Biochemist: The target is gas vesicle protein C from Nostoc sp.: MTALMVRIRQEHRSIAEEVTQLFRETHEFLSATTAHRQEQAKQQAQQLHQFHQNLEQTTHEFLTETTTQRVAQAEAQANFLHKFHQNLEQTTQEFLAETAKNRTEQAKAQSQYLQQFRKDLFASIFGTF

The starting minibinder is: NPISPPTGKELFAELDREEEEWDKKFAEIEEQEDEAKEILQQFMKLSSKLDKIAKKNGGGSKEGRKINKKLVKLAKKLLKKKKKIAKLMA

Predicted starting complex, target first:
């Protein structure tokens, strides 16, 4: 937040110019006090540096924690999907084996039934004279 | 409905027709089973590939998510085939 604030009110423009001149004169006086200025500048630089370091570290820590949590969730999902896929594969294999067995048995039974029925029908028509 | 009983020729023709209907039914079931087996093979291949990617790159990779979308699509196709086979067997 590096807003130097001389703002608002048009009626204060003339006053702001006088105040600016006063601040300029004060700044010149403070400039004559070299040791005091060096200390203030050093403190301001340290505060700005610490602010930037804290922001960088806080941001880094947040991103690191979010990444760690995301990786753990992804690993849990991968394990769940593996087990789900194995179950689907096994149950599908069992289903298809059962349907093929039942289909083969039904086809054989139906074929034998129709063949026997043809034989009986033939005997009924030609054998009962 | 005519009063006269069916002839022997008509009875044998009905048996031929019934046998053809059963043959069509069983042939369709087998075709659906073969198609389901092909889909299952594709599913197993992609599932194995997803396992390898998850082991190498961890879960949640872009490549893994793309493969998982294909696996979901194949699973839906398998379910549809299972339902159709069950209906034909009923």
């Amino acid at each position: 937040m590096t807003a130097l604030m001389v703002r608002i009110r048009q009626e204060h423009r003339s006053i702001a110019e006088e105040v600016t001149q006063l601040f300029r004169e004060t700044h010149e006086f403070l400039s004559a006090t070299t040791a005091h200025r060096q200390e203030q500048a050093k403190q301001q630089a340290q505060q700005l540096h610490q602010f930037h370091q804290n922001l960088e570290q806080t941001t880094h820590e947040f991103l690191t924690e979010t990444t760690t949590q995301r990786v753990a969730q992804a690993e849990a999902q991968a394990n769940f999907l593996h087990k789900f896929h194995q179950n689907l594969e096994q149950t599908t294999q069992e289903f298809l084996a059962e349907t093929a067995k039942n289909r083969t048995e039904q086809a054989k039974a139906q074929s034998q039934y129709l063949q026997q029925f043809r034989k009986d029908l033939f005997a009924s028509i030609f054998g009962t004279f | 409905n005519p009063i006269s009983p069916p002839t022997g020729k008509e009875l044998f023709a009905e048996l031929d027709r019934e046998e053809e209907e059963w043959d069509k039914k069983f042939a369709e079931i087998e075709e659906q089973e073969d198609e389901a087996k092909e889909i299952l093979q594709q599913f197993m291949k992609l599932s194995s590939k997803l396992d390898k990617i998850a082991k190498k790159n961890g879960g949640g990779s872009k490549e893994g998510r793309k493969i998982n979308k294909k696996l979901v699509k194949l699973a839906k196709k398998l379910l549809k085939k299972k339902k159709k086979i069950a209906k034909l067997m009923a």

Structural biologist: Every structure here is predicted, and every binding outcome is computed rather than measured.

Biochemist: What does F12K/E18D/E19W/F43N do to the binder?

Structural biologist: Binder Phe12 rests against target Arg118, Leu121 and Phe122, Glu18 grazes the target, and Glu19 forms a salt bridge with its Arg118. Binder Phe43 covers target His85, Leu88 and Glu89. Predicted affinity decreases sharply, and the mutant cannot be placed reliably. Losing aromatic packing and a charge pair could explain this, though no single swap can be blamed.

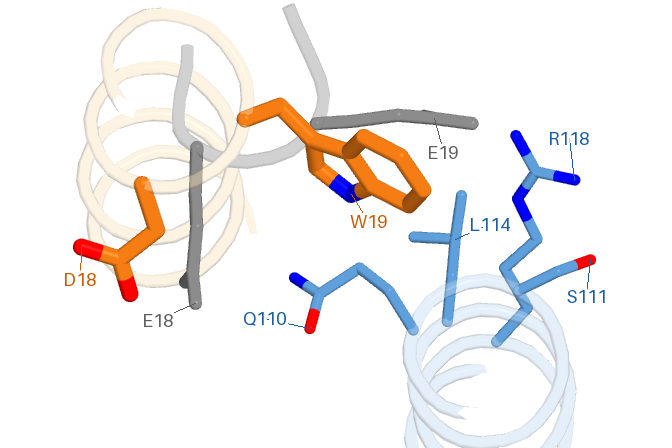
E19W/E18D near target Gln110, Leu114 and Arg118, with old side chains gray, new ones orange and target residues blue. In every panel, a dashed line is a polar contact in that particular model; the text counts only contacts that most of the models share.

Biochemist: How about W22Y/F43M/L50G/G60E?

Structural biologist: Besides Phe43, this replaces binder Trp22, against target Gln110; Leu50, brushing target His85; and Gly60, a loop residue with no lasting contact. The mutant scores slightly below the starting design. Binder Tyr22 keeps the old contact and Glu60 reaches target Ala74 and Glu75, but Met43 only skims the patch the ring covered, which may account for the dip.

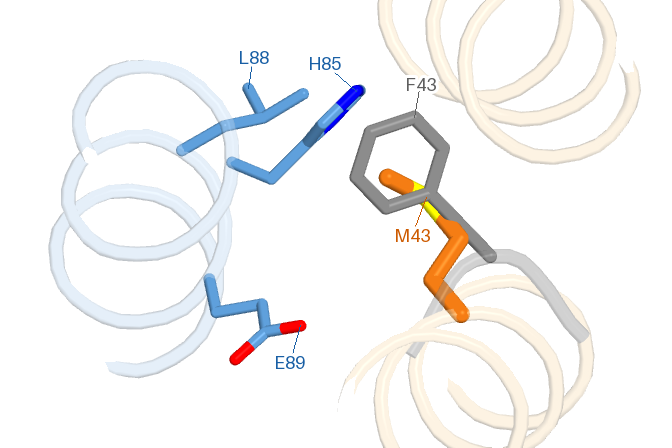
F43M beside target His85, Leu88 and Glu89.

Biochemist: And S47N/D51Y/A75V?

Structural biologist: Binder Ser47 touches target His85, Asp51 hydrogen-bonds to target His82, and Ala75 grazes target Leu88. Computed binding is essentially unchanged, so the starting design stays. Binder Asn47 hydrogen-bonds to target His85 and Glu89, and Val75 fits closer to target Leu88, while Tyr51 loses the aspartate's hydrogen bond. The gains and losses may cancel.

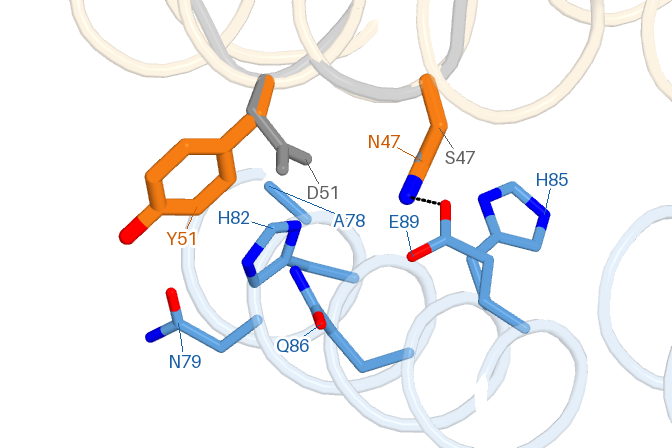
S47N/D51Y near target His82, His85 and Glu89, with the old binder overlaid on the new pose.

Biochemist: What happens with L11V/W22Y/F26A/M44R?

Structural biologist: Binder Leu11, Trp22 and Met44 meet target Leu121, Gln110 and Glu89, respectively, while Phe26 lies across target Arg103, Gln106 and Ala107. The calculation strongly disfavors this mutant and finds no dependable arrangement. Removing the ring at binder position 26 plausibly leaves a gap, but the other swaps may contribute.

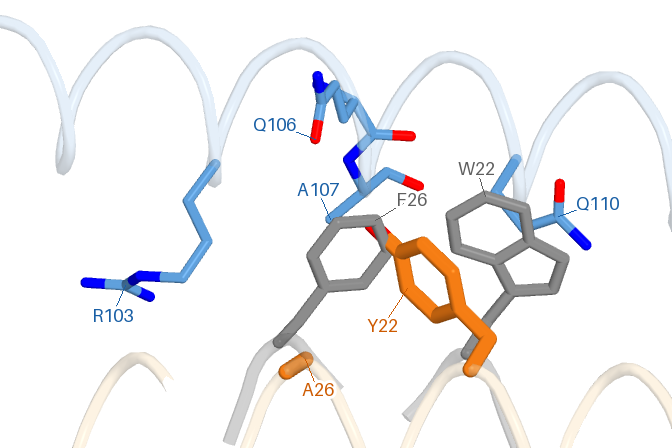
W22Y/F26A beside target Arg103, Gln106, Ala107 and Gln110.

Biochemist: What about N68M alone?

Structural biologist: Asn68, in the binder's second helix, just reaches target Leu81 and His85. Predicted affinity holds level, and the swap is not kept. Methionine settles against target Leu81, but that nonpolar contact apparently adds little.

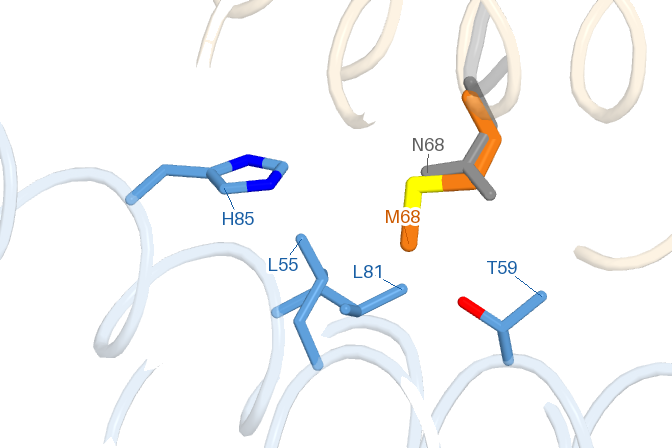
N68M near target Leu81 and His85, with the old binder overlaid on the new pose.

Biochemist: How does S47R fare?

Structural biologist: Ser47, in the binder's first helix, sits against target His85. The mutant scores about level with the running best, which stays. Arginine forms a salt bridge with target Glu89, but binder Phe43 loses contact with that glutamate and Asp51 loses its hydrogen bond to target His82, perhaps offsetting the gain.

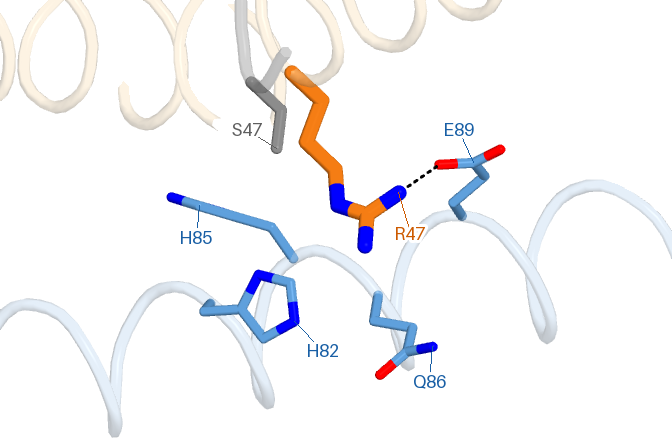
S47R among target His82, His85, Gln86 and Glu89.

Biochemist: And K37Y?

Structural biologist: Binder Lys37 makes only glancing contact with target Leu96. Computed binding goes down, so lysine stays. Tyrosine actually lies more closely against that leucine, and the contacts do not explain the loss.

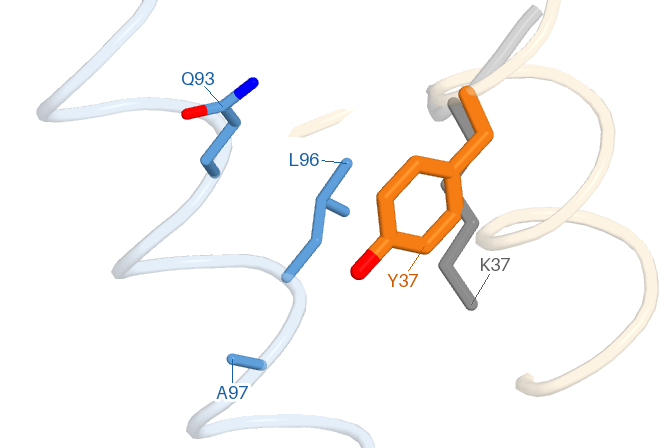
K37Y near target Gln93, Leu96 and Ala97.

Biochemist: What does N68Q do?

Structural biologist: It replaces the binder asparagine that skims target Leu81 and His85. Predicted affinity increases slightly, making this the running best. The pose shifts, and glutamine both contacts target Leu81 and hydrogen-bonds to His85. It probably helps to combine more reach than asparagine with a polar tip that methionine lacks.

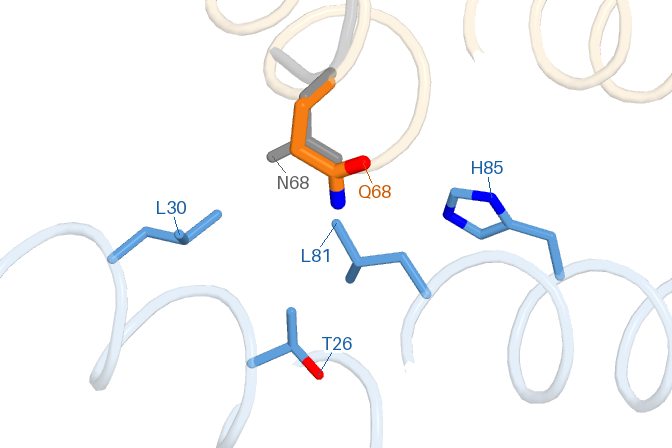
N68Q near target Leu81 and His85, with the old binder overlaid on the new pose.

Biochemist: On that background, what about W22A/G59V/G60E?

Structural biologist: Binder Trp22 touches target Gln110. In the binder's loop, Gly59 brushes target Ala74 and Gly60 has no stable partner. Computed binding goes up, and all three swaps carry forward. With another shift in pose, binder Val59 nestles against target Gln77, Ala78 and Leu81, Glu60 hydrogen-bonds to target Gln77, and Ala22 still meets target Gln110. Giving the loop side chains likely extends the interface, although no swap is isolated.

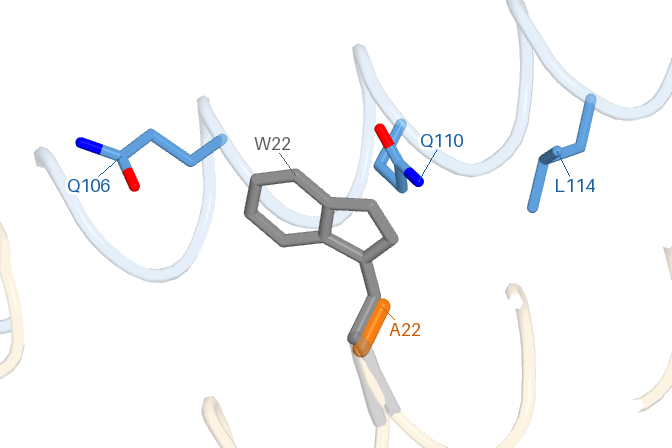
W22A beside target Gln106, Gln110 and Leu114.

Biochemist: How does K37L/M44H/D51L/L71S compare?

Structural biologist: Binder Lys37 and Leu71 lightly touch target Leu96 and His85, respectively; Met44 meets target Glu89, and Asp51 hydrogen-bonds to target His82. The calculation has no clear preference, so the running best stands. Binder Leu37 leans on target Leu96 and His44 hydrogen-bonds to target Glu89, but binder positions 51 and 68 lose their hydrogen bonds. It looks like an even trade.

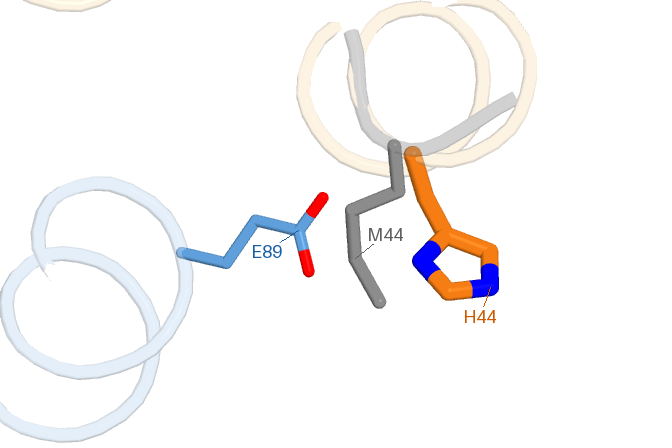
M44H beside target Glu89, with the old binder overlaid on the new pose.

Biochemist: And D16E/F43Y/M44Y?

Structural biologist: Binder Asp16 forms a salt bridge with target Arg118, while Phe43 and Met44 cover the area around target Glu89. This mutant scores far below the running best. Both tyrosines preserve the packing, and binder Tyr43 adds a hydrogen bond to target His85, but Glu16 and Phe12 both disengage from target Arg118. That bridge may depend on side-chain length as well as charge, though the tyrosines could share the blame.

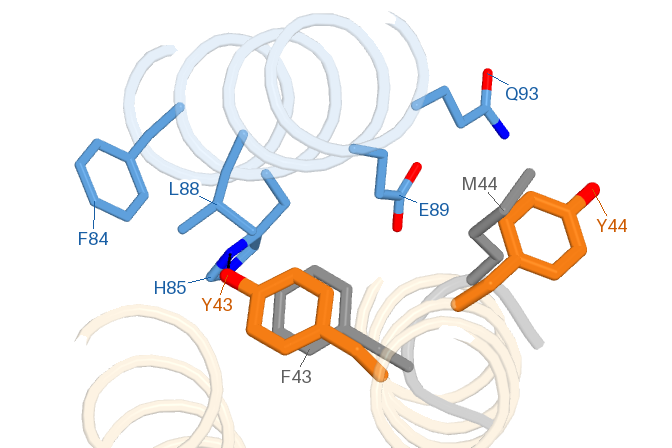
F43Y/M44Y near target His85, Leu88 and Glu89.

Biochemist: What does S47R do on the present background?

Structural biologist: Binder Ser47 now only grazes target His85 and Glu89. Computed binding hardly moves, and serine stays. Arginine again pairs with target Glu89, but binder Asp51 loses its hydrogen bond and Phe12 leaves target Arg118 and Phe122, possibly cancelling the benefit.

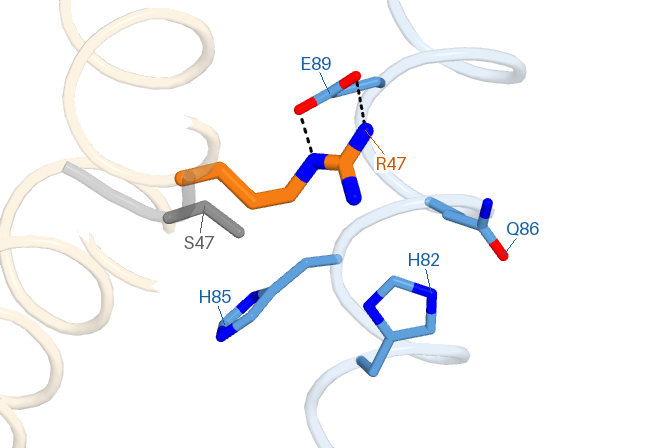
S47R beside target His82, His85, Gln86 and Glu89.

Biochemist: What about L11W/D16Q/Q68Y/M89Y?

Structural biologist: Binder Leu11 touches target Leu121, Asp16 pairs with target Arg118, Gln68 hydrogen-bonds to target His85, and Met89 meets target Asn102 and Arg103. Predicted affinity decreases steeply. The new aromatic rings reach additional target residues, including Met1, Arg37 and Leu55, yet the salt bridge and the hydrogen bond to His85 disappear. Extra contact seemingly cannot replace those polar pairings, although the individual effects are unresolved.

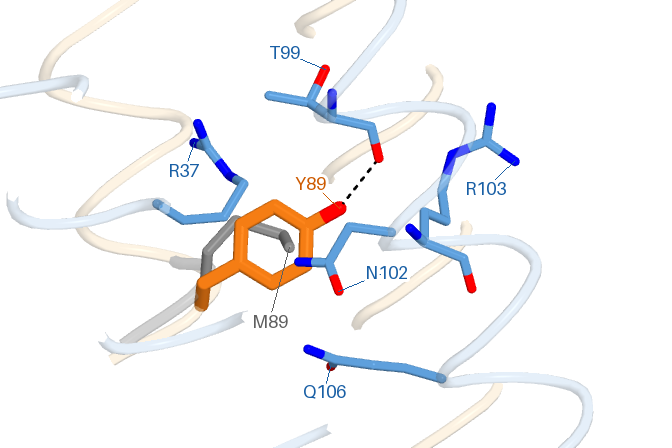
M89Y near target Arg37, Thr99, Asn102 and Arg103, with the old binder overlaid on the new pose.

Biochemist: How does P6K/F26Y/F43R/S47R fare?

Structural biologist: Binder Pro6 has no lasting contact, Phe26 spans target Arg103, Gln106 and Ala107, and Phe43 and Ser47 face target His85 and Glu89. The mutant is favored by the calculation and becomes the running best. Binder Tyr26 keeps the ring's contacts and adds a hydrogen bond to target Gln110. Both arginines form salt bridges with target Glu89, and binder Arg43 hydrogen-bonds to target His85, while Lys6 finds no steady partner. Since S47R alone is neutral, the gain probably involves position 26, position 43 or the combination.

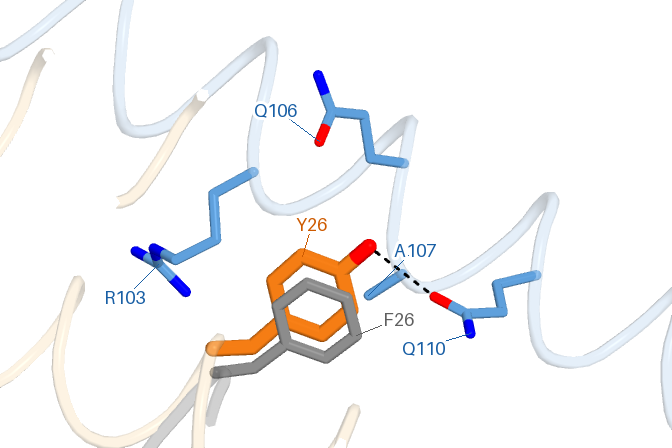
F26Y beside target Arg103, Gln106, Ala107 and Gln110.

Biochemist: And N1D/F12L/E33Y?

Structural biologist: Binder Asn1 brushes target Ser124, and Phe12 lies among target Arg118, Leu121, Phe122 and Ile125. Binder Glu33 hydrogen-bonds to target Thr99 and the backbone of Ala100, and pairs with target Arg103. Computed binding goes down sharply, leaving no trustworthy placement. Tyrosine cannot reproduce that charged network, a likely cause, though shrinking binder Phe12 may also matter.

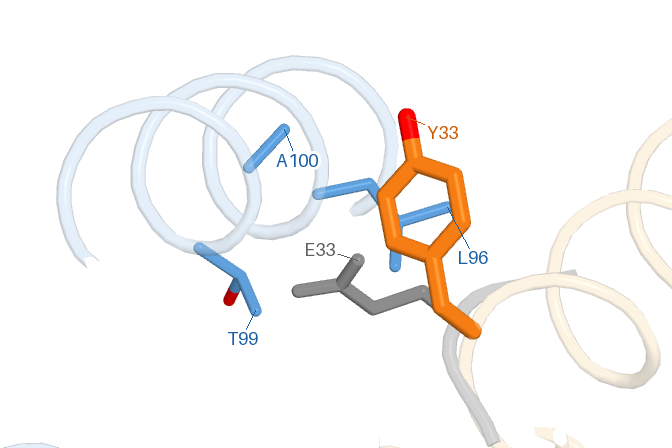
E33Y near target Leu96, Thr99 and Ala100, with the old binder overlaid on the new pose.

Biochemist: What happens with R43V?

Structural biologist: Binder Arg43 has a hydrogen bond to target His85 and a salt bridge to Glu89. The mutant scores below the running best. Valine still touches the glutamate but makes neither polar interaction. This isolated swap suggests that arginine's long, charged side chain contributes here.

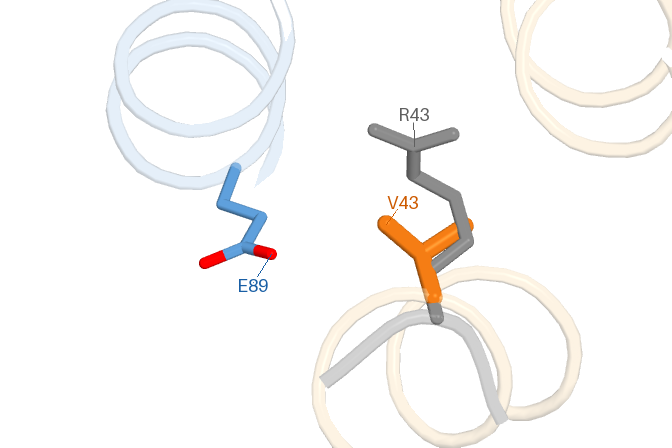
R43V beside target Glu89, with the old binder overlaid on the new pose.

Biochemist: How about I85V?

Structural biologist: Ile85, in the binder's second helix, rests against target Phe95 and Thr99. Predicted affinity is about the same, so isoleucine stays. Valine keeps both partners, suggesting that a slightly smaller nonpolar side chain suffices.

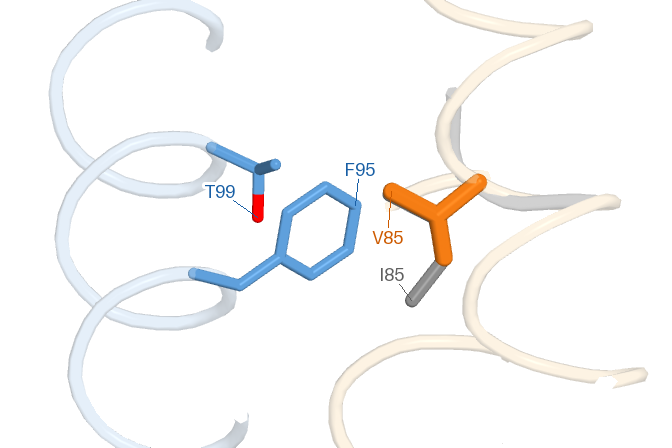
I85V near target Phe95 and Thr99, with the old binder overlaid on the new pose.

Biochemist: Which design is best overall?

Structural biologist: The one carrying P6K/W22A/F26Y/F43R/S47R/G59V/G60E/N68Q. It scores far above the start, with moderate confidence in its predicted interface. Its sequence is: NPISPKTGKELFAELDREEEEADKKYAEIEEQEDEAKEILQQRMKLRSKLDKIAKKNGVESKEGRKIQKKLVKLAKKLLKKKKKIAKLMA

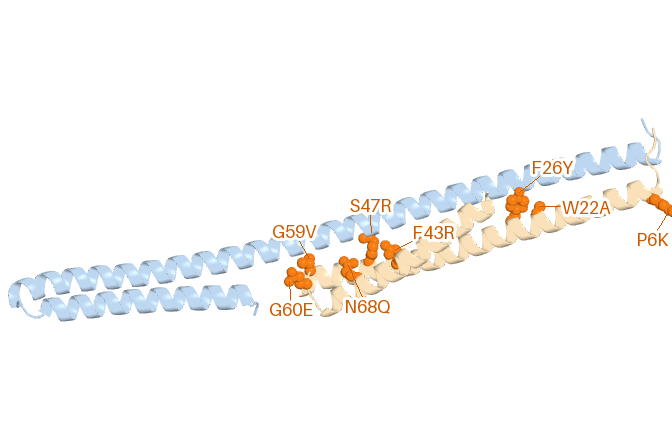
The final complex, with the target pale blue, the binder pale orange and side chains that differ from the start as orange spheres.

Biochemist: So what does this target want from a binder?

Structural biologist: The predictions favor nonpolar packing along its helical surface, with an opposite charge facing each key charged residue. Binder Asp16 and Glu19 pair with target Arg118, binder Glu30 and Glu33 with target Arg103, and binder Arg43 and Arg47 with target Glu89. Of these, Arg43 has the most direct support.

For packing, the favored design places binder Leu11, Phe12 and Leu15 against the patch around target Leu121, and Leu78 and Ile85 along target Leu88 to Thr99. Binder Tyr26 and Gln68 each combine packing with a hydrogen bond, while the loop's Val59 and Glu60 extend the contact to target Ala74. A large ring at binder position 22 appears dispensable.

The predictions argue against tyrosine at binder position 37 and valine in place of Arg43. Replacing binder Phe12, Asp16 or Glu33, or removing the ring at 26, also looks risky, although that evidence comes from combined swaps. Added bulk alone is a poor guide, and the calculation tends to favor new contacts that leave the existing salt bridges intact.